The target is a GTP cyclohydrolase from Lactobacillaceae, an enzyme that acts on GTP; the sequence used may be only one of its domains.

Target sequence: MFESNHARYASYGTVAALPGEMIDAVWQIIDDDLQGLFPLANLLTFKLHNNQGQTTFEYVQTDDDQEVTLRAGFDTQFGYTPELPATVLAYDDGDSQIILLPSETAEH

The binder is a nanobody of 114 residues, numbered here simply from one end of the chain to the other.

Starting binder sequence: QVQLVESGGGLVQAGGSLRLSCAASGSIINPLQEGWYRQAPGKQRELVAAIFMGGRIKYADSVKGRFTLSRDNAKNTVYLQMNSLKPEDTAVYYCNVILAREYWGQGTQVTVSS

Backbone model:
Amino acid sequence: MFESNHARYASYGTVAALPGEMIDAVWQIIDDDLQGLFPLANLLTFKLHNNQGQTTFEYVQTDDDQEVTLRAGFDTQFGYTPELPATVLAYDDGDSQIILLPSETAEH
Amino acid sequence: QVQLVESGGGLVQAGGSLRLSCAASGSIINPLQEGWYRQAPGKQRELVAAIFMGGRIKYADSVKGRFTLSRDNAKNTVYLQMNSLKPEDTAVYYCNVILAREYWGQGTQVTVSS
């Protein structure tokens, strides 16, 4: 999952909510820091945290019971603002890959 | 909060047909993926058929032309029509829905006798 030779997109909501460099950083974390450590699921969850005015991306992995099995933090030099989304998702359908917001695929 | 209820599995002779149903409890908005996986004993779980966001449908090569995936929006239910069944189709079939997180059904056994 998440082979970098497939087409990559960002949802409308993501483009409106994240600067392009942060979108690029999510892909870079996937390619450089997560790939090859373990099999990646087709849905990846990243939480954005305020780390002393800069943004940290936290990769969160859960099991089928929604229990957290792994957390990995990736510090950046990008400024944090309260308008940033709390969570972004990366999804791979086997042909195309997209970064999107949880509100764009929701349960009642 | 989404729960998936599968039905329609069972024992059938080769060449026969079954229709699997997966009813989702609760509201679903713009699912990323809805479909069916299967797992035979000693094998890894494999995709059988999926509807992706935007409406594209994908089938495993081994089932193309024999299986049809469809959705009834009014019932919030996904169906897998399985025709021309073969012994190789014997597996536990799992309903799968992907939203902001992934949901799985409990699995339903399909057994195709020769």
């Amino acid at each position: 999952m998440f082979e970098s030779n497939h087409a990559r997109y960002a949802s409308y909501g993501t483009v409106a909510a994240l600067p392009g460099e942060m979108i690029d950083a999510v892909w870079q974390i996937i390619d450089d820091d997560l790939q090859g450590l373990f099999p990646l699921a087709n849905l990846l969850t990243f939480k954005l945290h305020n780390n002393q005015g800069q943004t940290t991306f936290e990769y969160v992995q859960t099991d089928d019971d929604q229990e957290v099995t792994l957390r990995a933090g990736f510090d950046t030099q990008f400024g944090y603002t309260p308008e940033l989304p709390a969570t972004v998702l990366a999804y791979d359908d086997g042909d195309s890959q997209i970064i999107l917001l949880p509100s764009e695929t929701a349960e009642h | 909060q989404v729960q998936l209820v599968e039905s329609g599995g069972g024992l059938v002779q080769a060449g026969g047909s079954l229709r699997l149903s997966c009813a989702a409890s609760g509201s679903i908005i713009n699912p990323l993926q809805e479909g069916w996986y299967r797992q035979a004993p000693g094998k890894q779980r494999e995709l059988v058929a999926a509807i992706f966001m935007g409406g594209r449908i994908k089938y495993a090569d081994s089932v193309k032309g024999r299986f049809t995936l469809s959705r009834d929006n009014a019932k919030n239910t996904v169906y897998l029509q399985m025709n021309s069944l073969k012994p190789e189709d014997t597996a536990v079939y799992y309903c799968n829905v992907i939203l902001a997180r992934e949901y799985w059904g409990q699995g339903t056994q399909v057994t195709v006798s020769s």

The nanobody sat on a mixed surface of the target. Strands supplied a mostly greasy patch, with Leu43, Tyr91, Leu100 and Ala106, and ended in Glu107 and His108. Loops added Asn42, Gln66, Thr105 and a pair of acids, Asp93 and Asp95. A short helical stretch began at Pro102.

All three binding loops of the nanobody took part. In the first loop, Leu32 lay against Tyr91, Leu100 and Thr105, Gln33 hydrogen-bonded to Asn42 and Tyr91, and the backbones of Ser27, Ile29 and Asn30 bonded to the edge formed by Thr105, Ala106 and His108. In the second, Arg56 formed salt bridges with Asp93 and Asp95, next to Phe52. In the third, Ile98 and Leu99 covered greasy surface, while Tyr103 hydrogen-bonded to Glu107.

Everything below, structures and effects on binding alike, is a plausible estimate from a structure prediction model, and nothing was measured in a lab. Each design changed the running best, which at first was the starting binder.

## Design 1: Leu99Trp

The edit was Leu99Trp, in the third loop. Leu99 rested against the target's Ala106 and Glu107, so the edit traded a mid-sized greasy side chain for a much larger aromatic one.

It was predicted to impair binding badly, and the starting binder remained the running best. The model could no longer place the nanobody on the target with confidence, so there are no new contacts to read. Tryptophan's extra bulk may simply have been too much for the space leucine had filled.

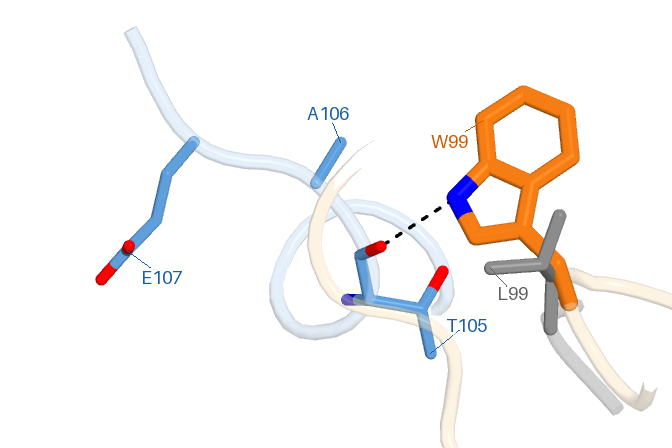
Leu99Trp near the target's Thr105, Ala106 and Glu107, with the old side chain in gray, the new one in orange and the target's residues in blue. Only one of the repeated predictions is pictured each time, with dashes for its possible hydrogen bonds; the discussion ignores those that don't recur across predictions.

## Design 2: Asn30Gly

The edit was Asn30Gly, in the first loop. Asn30 reached the target through its backbone, which hydrogen-bonded to Thr105. Glycine has a backbone too, but no side chain.

The calculation disfavored the edit, by a clear but not extreme margin, and the starting binder was kept. Gly30 held on to the bond with Thr105, and the backbone of the binder's Gln1 picked up a new one to Glu107. In the third loop, however, Ile98 lost its packing against Tyr91. Glycine's added flexibility may have unsettled the loop, though the contacts at position 30 itself don't explain the result.

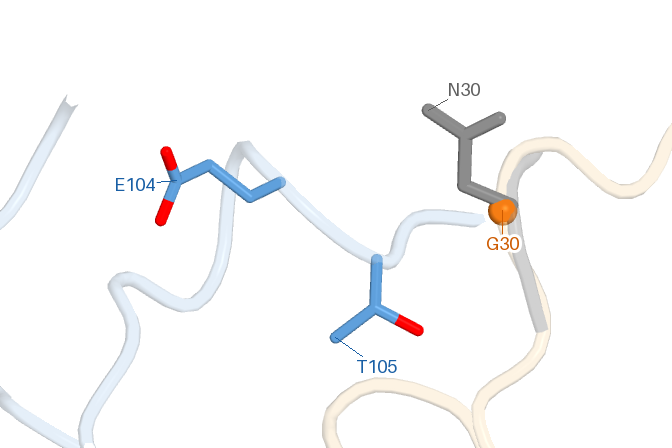
Asn30Gly beside the target's Glu104 and Thr105.

## Design 3: Arg56Trp and Ile98Val

Two edits came together: Arg56Trp in the second loop and Ile98Val in the third. Arg56 formed salt bridges with Asp93 and Asp95 and lay along Asp95. Ile98 packed against Leu43 and Tyr91.

Together they were predicted to be very harmful, so neither was carried forward. The model gave no trustworthy placement for the pair. Tryptophan carries no charge to offer the two aspartates, which is a likely part of the trouble, but this design alone cannot divide the blame between the edits.

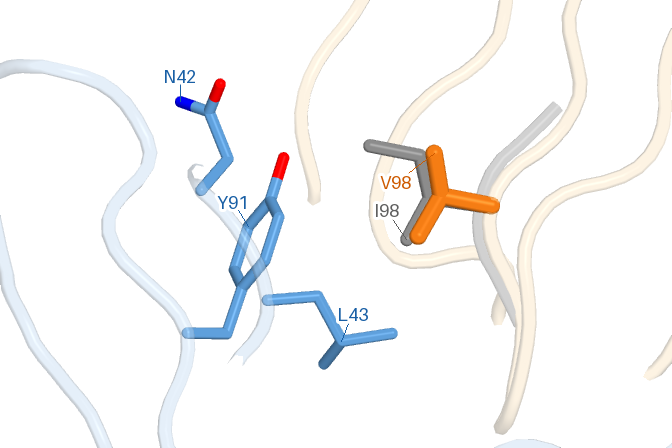
Ile98Val, one of the two edits, near the target's Asn42, Leu43 and Tyr91.

## Design 4: Leu32Ser and Leu99Phe

Again two edits were made at once: Leu32Ser in the first loop and Leu99Phe in the third. Leu32 packed against Tyr91, Leu100 and Thr105, and Leu99 against Ala106 and Glu107.

Binding was predicted to suffer heavily, and the starting binder stayed in place. The model was unsure where the nanobody sat, leaving no contacts to compare. Serine is small and polar, a poor match for the greasy surface leucine had covered, while phenylalanine is bulkier than the leucine it replaced. Either edit, or both, could be responsible.

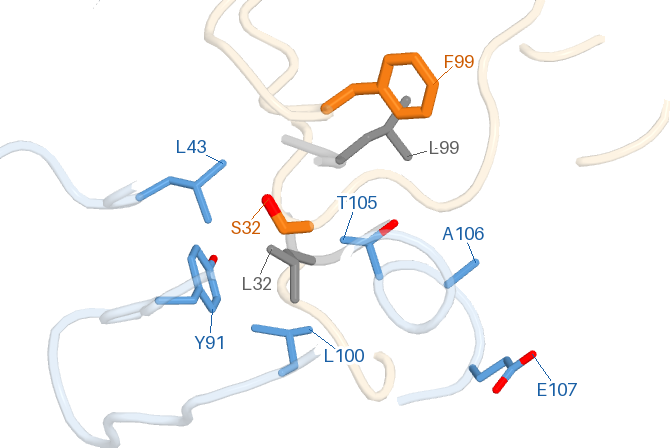
Leu32Ser and Leu99Phe with the target's Leu43, Tyr91, Leu100, Thr105, Ala106 and Glu107.

## Design 5: Arg56Ile

This design returned to position 56 with a single edit, Arg56Ile. The arginine was still paired with Asp93 and Asp95.

The edit was predicted to impair binding, and it was not kept. Once more the model could not settle on a reliable placement. Isoleucine is greasy and uncharged, so it cannot form a salt bridge with either aspartate, and that loss probably mattered.

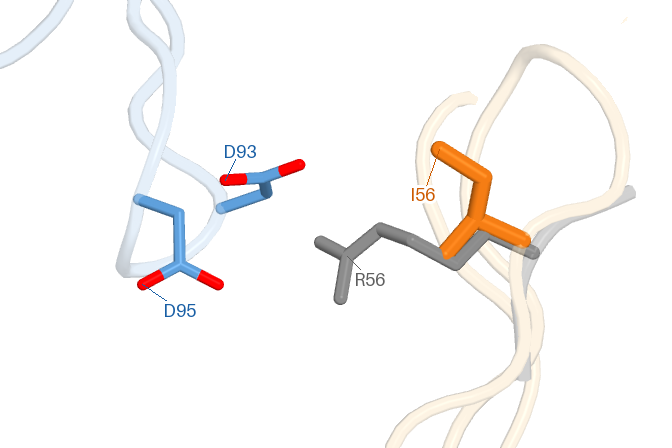
Arg56Ile facing the target's Asp93 and Asp95.

## Design 6: Ile29Phe and Glu102Gln

Two edits were combined: Ile29Phe in the first loop and Glu102Gln in the third. Ile29 met the target through a backbone-to-backbone hydrogen bond with Ala106. Glu102 made only slight contact with Asn42 and Gln66.

The calculation favored the pair, and this design became the new running best. Phe29 kept the backbone bond and now also packed against Glu104. Gln102 hydrogen-bonded to Asn42, and its backbone bonded to Gln66. Nearby, the binder's Arg45 formed a salt bridge with Asp64, which Trp104 also touched and hydrogen-bonded. Removing a negative charge from a surface rich in acids may have helped, as may the larger ring at position 29, but the two effects were not separated.

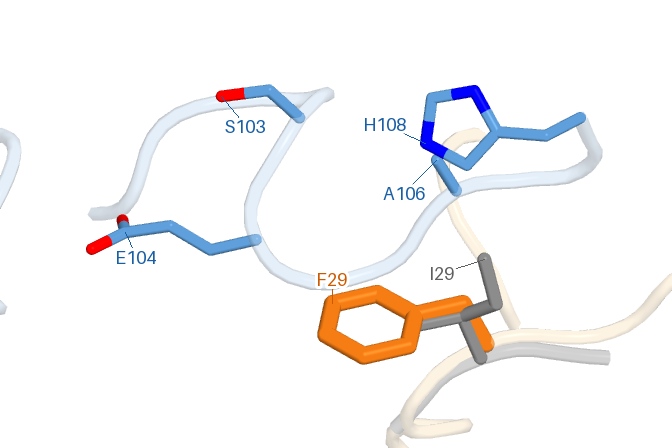
Ile29Phe, one of the two edits, near the target's Ser103, Glu104, Ala106 and His108.

## Design 7: Ser27Gly

The edit was Ser27Gly, at the start of the first loop, where Ser27 packed against His108 at the very end of the target chain.

It was predicted to be harmful, and the running best did not change. Gly27 had no lasting contact with the target, and the damage spread along the loop: Phe29 lost both its packing on Glu104 and its backbone bond with Ala106, and Asn30 lost a side-chain bond to the backbone of Glu104. A new bond from the backbone of Ala100 to Thr105 did not make up for this. Glycine has no side chain to rest on His108, which may have left this end of the loop poorly anchored.

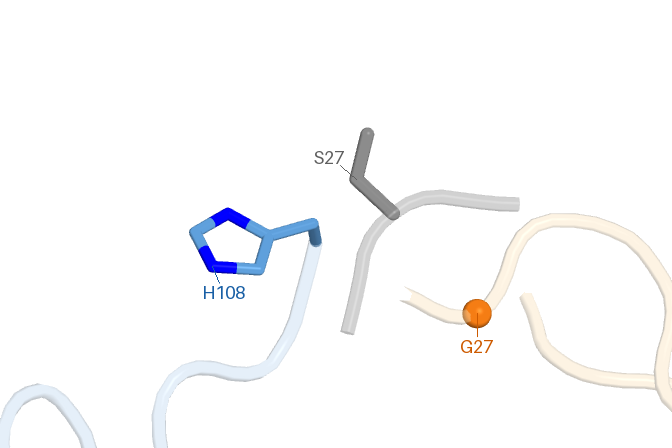
Ser27Gly beside the target's His108.

## Design 8: Ile98Val

Ile98Val was now tried on its own. In the running best, Ile98 still packed against Leu43 and Tyr91. Valine is also greasy, but slightly smaller.

The edit was predicted to improve binding, and it was carried forward. Val98 packed against the same two residues. Elsewhere, Arg56 gained a side-chain bond to the backbone of Asp93 and packed along Asp95, while the backbone bond from Gln102 to Gln66 disappeared. Valine's smaller size may have suited the spot, but its own contacts looked unchanged and don't show why it did better.

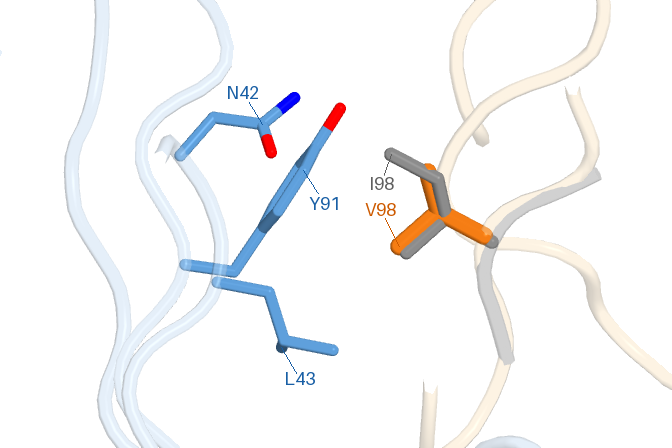
Ile98Val near the target's Asn42, Leu43 and Tyr91.

## Design 9: Arg56Ser

The edit was Arg56Ser. By this point Arg56 had salt bridges with Asp93 and Asp95, a bond to the backbone of Asp93, and packing along Asp95.

The edit was predicted to be severely harmful, and arginine stayed. Ser56 made no lasting contact with the target. Other contacts went as well: the packing of Val2 on Glu107, the backbone bond from Leu32 to Tyr91, and the bond from Trp104 to Asp64. Serine is short and uncharged, so it could not replace arginine's pairing with the two acids.

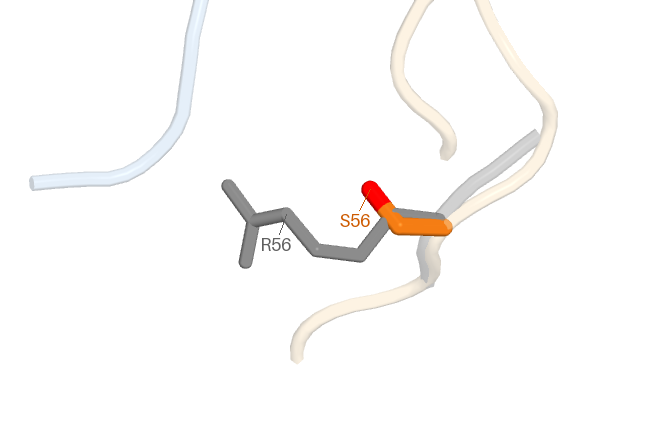
Arg56Ser, with the old binder laid over the new pose and no target residue close enough to be drawn.

## Design 10: Tyr103Asp

The edit was Tyr103Asp, late in the third loop. Tyr103 hydrogen-bonded to Glu107, and aspartate would bring a negative charge to the same place.

The calculation strongly disfavored it, and the running best held. Asp103 kept no steady contact with the target. The backbone of Gln1 gained a bond to Glu107, but Val98 lost its packing on Leu43 and Trp104 its bond to Asp64. The likely reason is charge: aspartate and Glu107 are both negative and would repel each other.

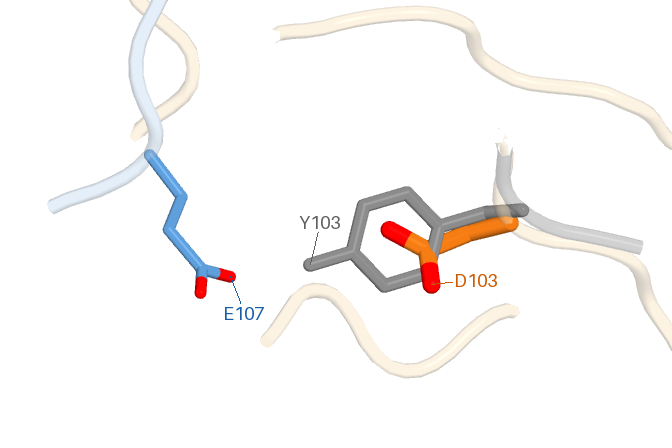
Tyr103Asp beside the target's Glu107.

## Design 11: Tyr103Ile

The same position was changed again, this time with Tyr103Ile. The tyrosine and its bond to Glu107 gave way to a greasy side chain that cannot form that bond.

Binding was predicted to improve, and the edit joined the running best. Ile103 only grazed Glu107, but the neighboring Arg101 now formed a salt bridge with that glutamate. Exchanging a hydrogen bond for a pairing of opposite charges may account for the gain.

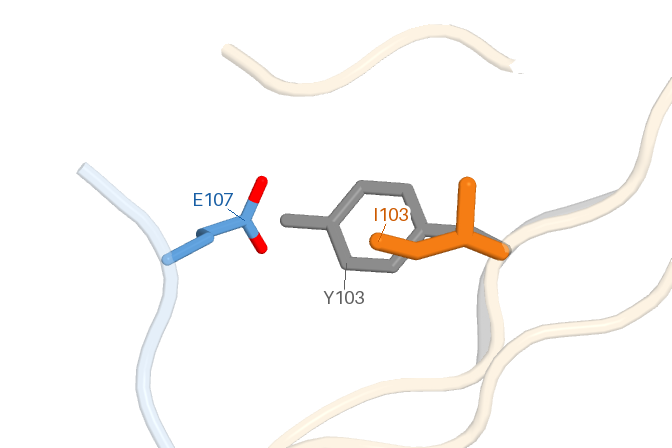
Tyr103Ile beside the target's Glu107.

## Design 12: Arg101Ser

The edit was Arg101Ser, in the third loop. Arg101 packed against Gln66 and held the salt bridge with Glu107.

This was predicted to impair binding, and Arg101 was retained. Ser101 made only slight contact with Leu43 and Gln66. Without a positive charge it could not pair with Glu107, which probably explains at least part of the loss.

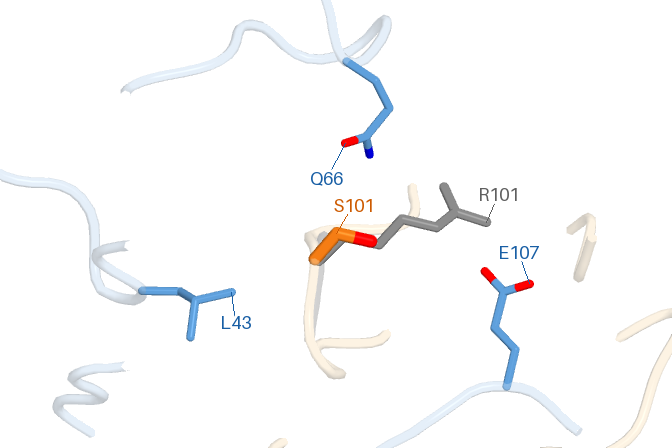
Arg101Ser near the target's Leu43, Gln66 and Glu107.

## Design 13: Leu99Asn

Position 99 was revisited with Leu99Asn. Leu99 now packed against Thr105, Ala106 and Glu107. Asparagine is similar in size but polar.

The edit was predicted to do great harm, so leucine remained. Asn99 kept only the contact with Thr105. Val2 lost its backbone bond to Glu107, and Phe29 lost both its packing on Glu104 and its backbone bond with Ala106. A polar side chain was probably a poor stand-in for leucine against this partly greasy surface.

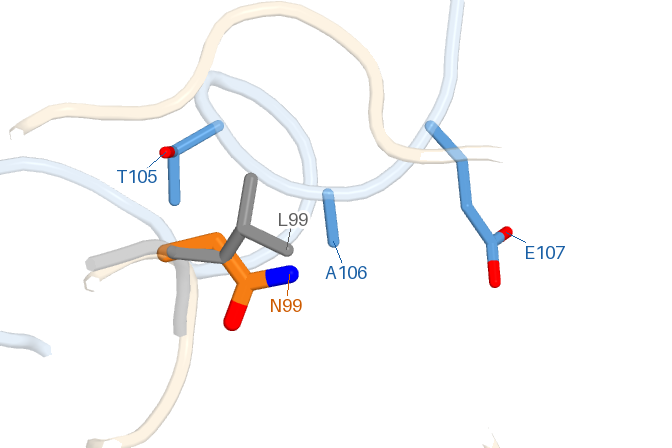
Leu99Asn with the target's Thr105, Ala106 and Glu107.

## Design 14: Phe29Pro

The edit was Phe29Pro, in the first loop. Phe29 packed against Glu104 and shared a backbone-to-backbone hydrogen bond with Ala106.

Binding was predicted to fall sharply, and Phe29 was kept. Pro29 packed against His108 instead, and both of the old contacts were gone. Ser27 lost its packing and backbone bond with His108, and Leu99 its packing on Ala106. Proline is rigid and has no aromatic ring, so it was likely a poor fit where both side chain and backbone had been in use.

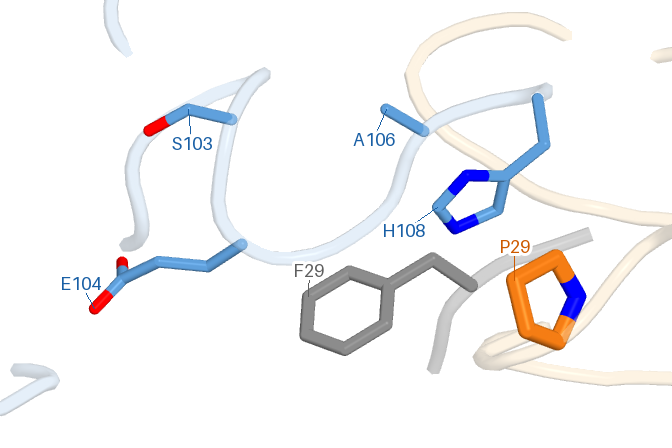
Phe29Pro near the target's Ser103, Glu104, Ala106 and His108.

## Design 15: Gly26Phe

The edit was Gly26Phe, just before the first loop's main contacts. Gly26 made only slight contact with His108, and phenylalanine would put a large ring there.

The calculation came out heavily against it, and the glycine stayed. Phe26 did find a contact, packing against Glu107, but the backbone bond from Val2 to that same residue was lost. The ring may have crowded a tight spot; the contacts alone hardly account for so large a drop.

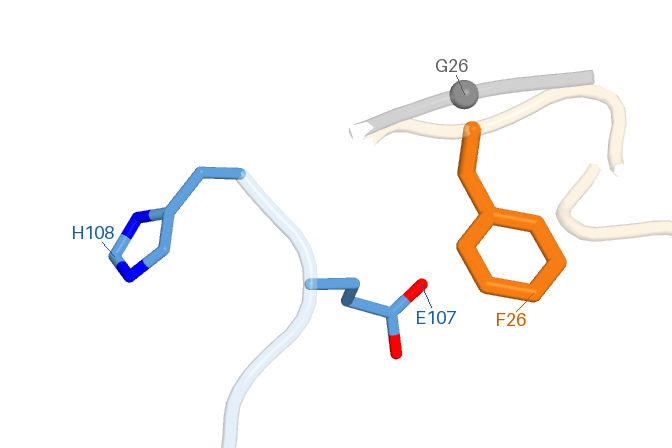
Gly26Phe near the target's Glu107 and His108.

## Design 16: Leu32Asn

Position 32 was changed alone this time, with Leu32Asn. Leu32 packed against Tyr91, Leu100 and Thr105, and its backbone bonded to Tyr91.

The edit was predicted to be highly damaging and was not adopted. The model lost confidence in where the binder sat. Asparagine is polar, and burying it against Leu100 and Tyr91 was probably costly.

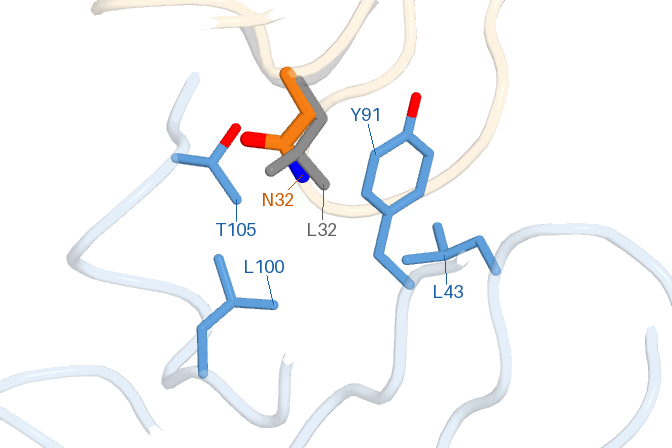
Leu32Asn, laid onto the earlier design's pose, with the target's Leu43, Tyr91, Leu100 and Thr105.

## Design 17: Phe52Leu

The edit was Phe52Leu, in the second loop, where Phe52 packed against Asp93.

It was predicted to be harmless, leaving binding about the same, and the running best kept its phenylalanine. Leu52 still packed against Asp93. Lys58 gained a salt bridge with Asp95 and a side-chain bond to the backbone of Asp93, while Arg56 lost its own bond to that backbone. These changes may have roughly balanced out.

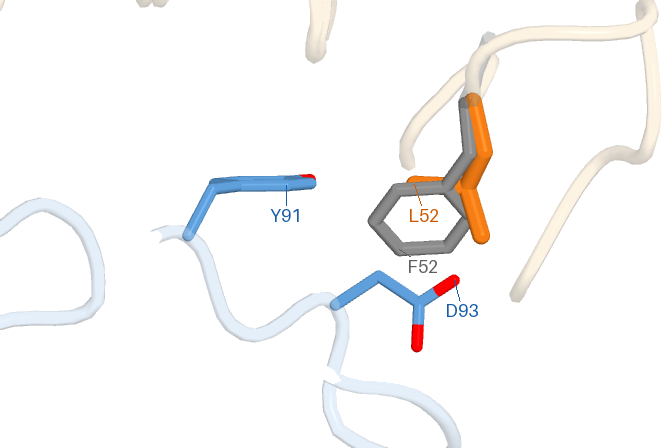
Phe52Leu near the target's Tyr91 and Asp93.

## The best design

The best design overall was the one made by Tyr103Ile. It carried four changes from the start: Ile29Phe, Ile98Val, Glu102Gln and Tyr103Ile. It was predicted to bind far better than the starting binder, and the model placed it with confidence.

Final binder sequence: QVQLVESGGGLVQAGGSLRLSCAASGSIFNPLQEGWYRQAPGKQRELVAAIFMGGRIKYADSVKGRFTLSRDNAKNTVYLQMNSLKPEDTAVYYCNVVLARQIWGQGTQVTVSS

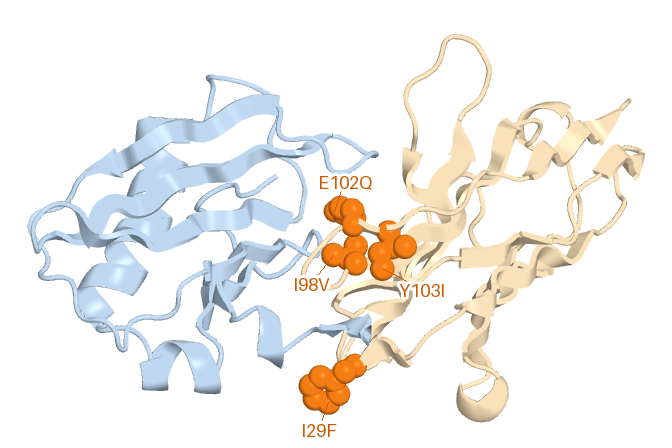
The whole final complex, with the target in pale blue, the binder in pale orange, and the side chains that differ from the start as orange spheres.

## What this target wants from a binder

The predictions favor a greasy core flanked by positive charge. Leucine was the best choice tried at positions 32 and 99, facing Tyr91, Leu100, Thr105, Ala106 and Glu107. Asparagine alone was very harmful at either position, as was tryptophan at 99. Serine at 32 and phenylalanine at 99 were tested only together, so their separate costs are unknown. At 98, facing Leu43 and Tyr91, valine was favored over isoleucine.

The target's acids call for arginine. At 56, facing Asp93 and Asp95, isoleucine and serine each hurt, and tryptophan failed in a paired design. At 101, serine lost the salt bridge with Glu107 and was disfavored. At 103, next to that same glutamate, isoleucine was preferred to tyrosine, and aspartate did badly, so added negative charge is best avoided there. Glutamine at 102 looks suitable, but it arrived together with Phe29 and was never tested alone.

The first loop needs its shape as well as its side chains. Glycine was disfavored at 27 and 30, proline at 29, and a bulky phenylalanine at 26. Phenylalanine at 29 appears useful, with the same doubt as its partner at 102. Position 52 is more forgiving, since phenylalanine and leucine came out about equal.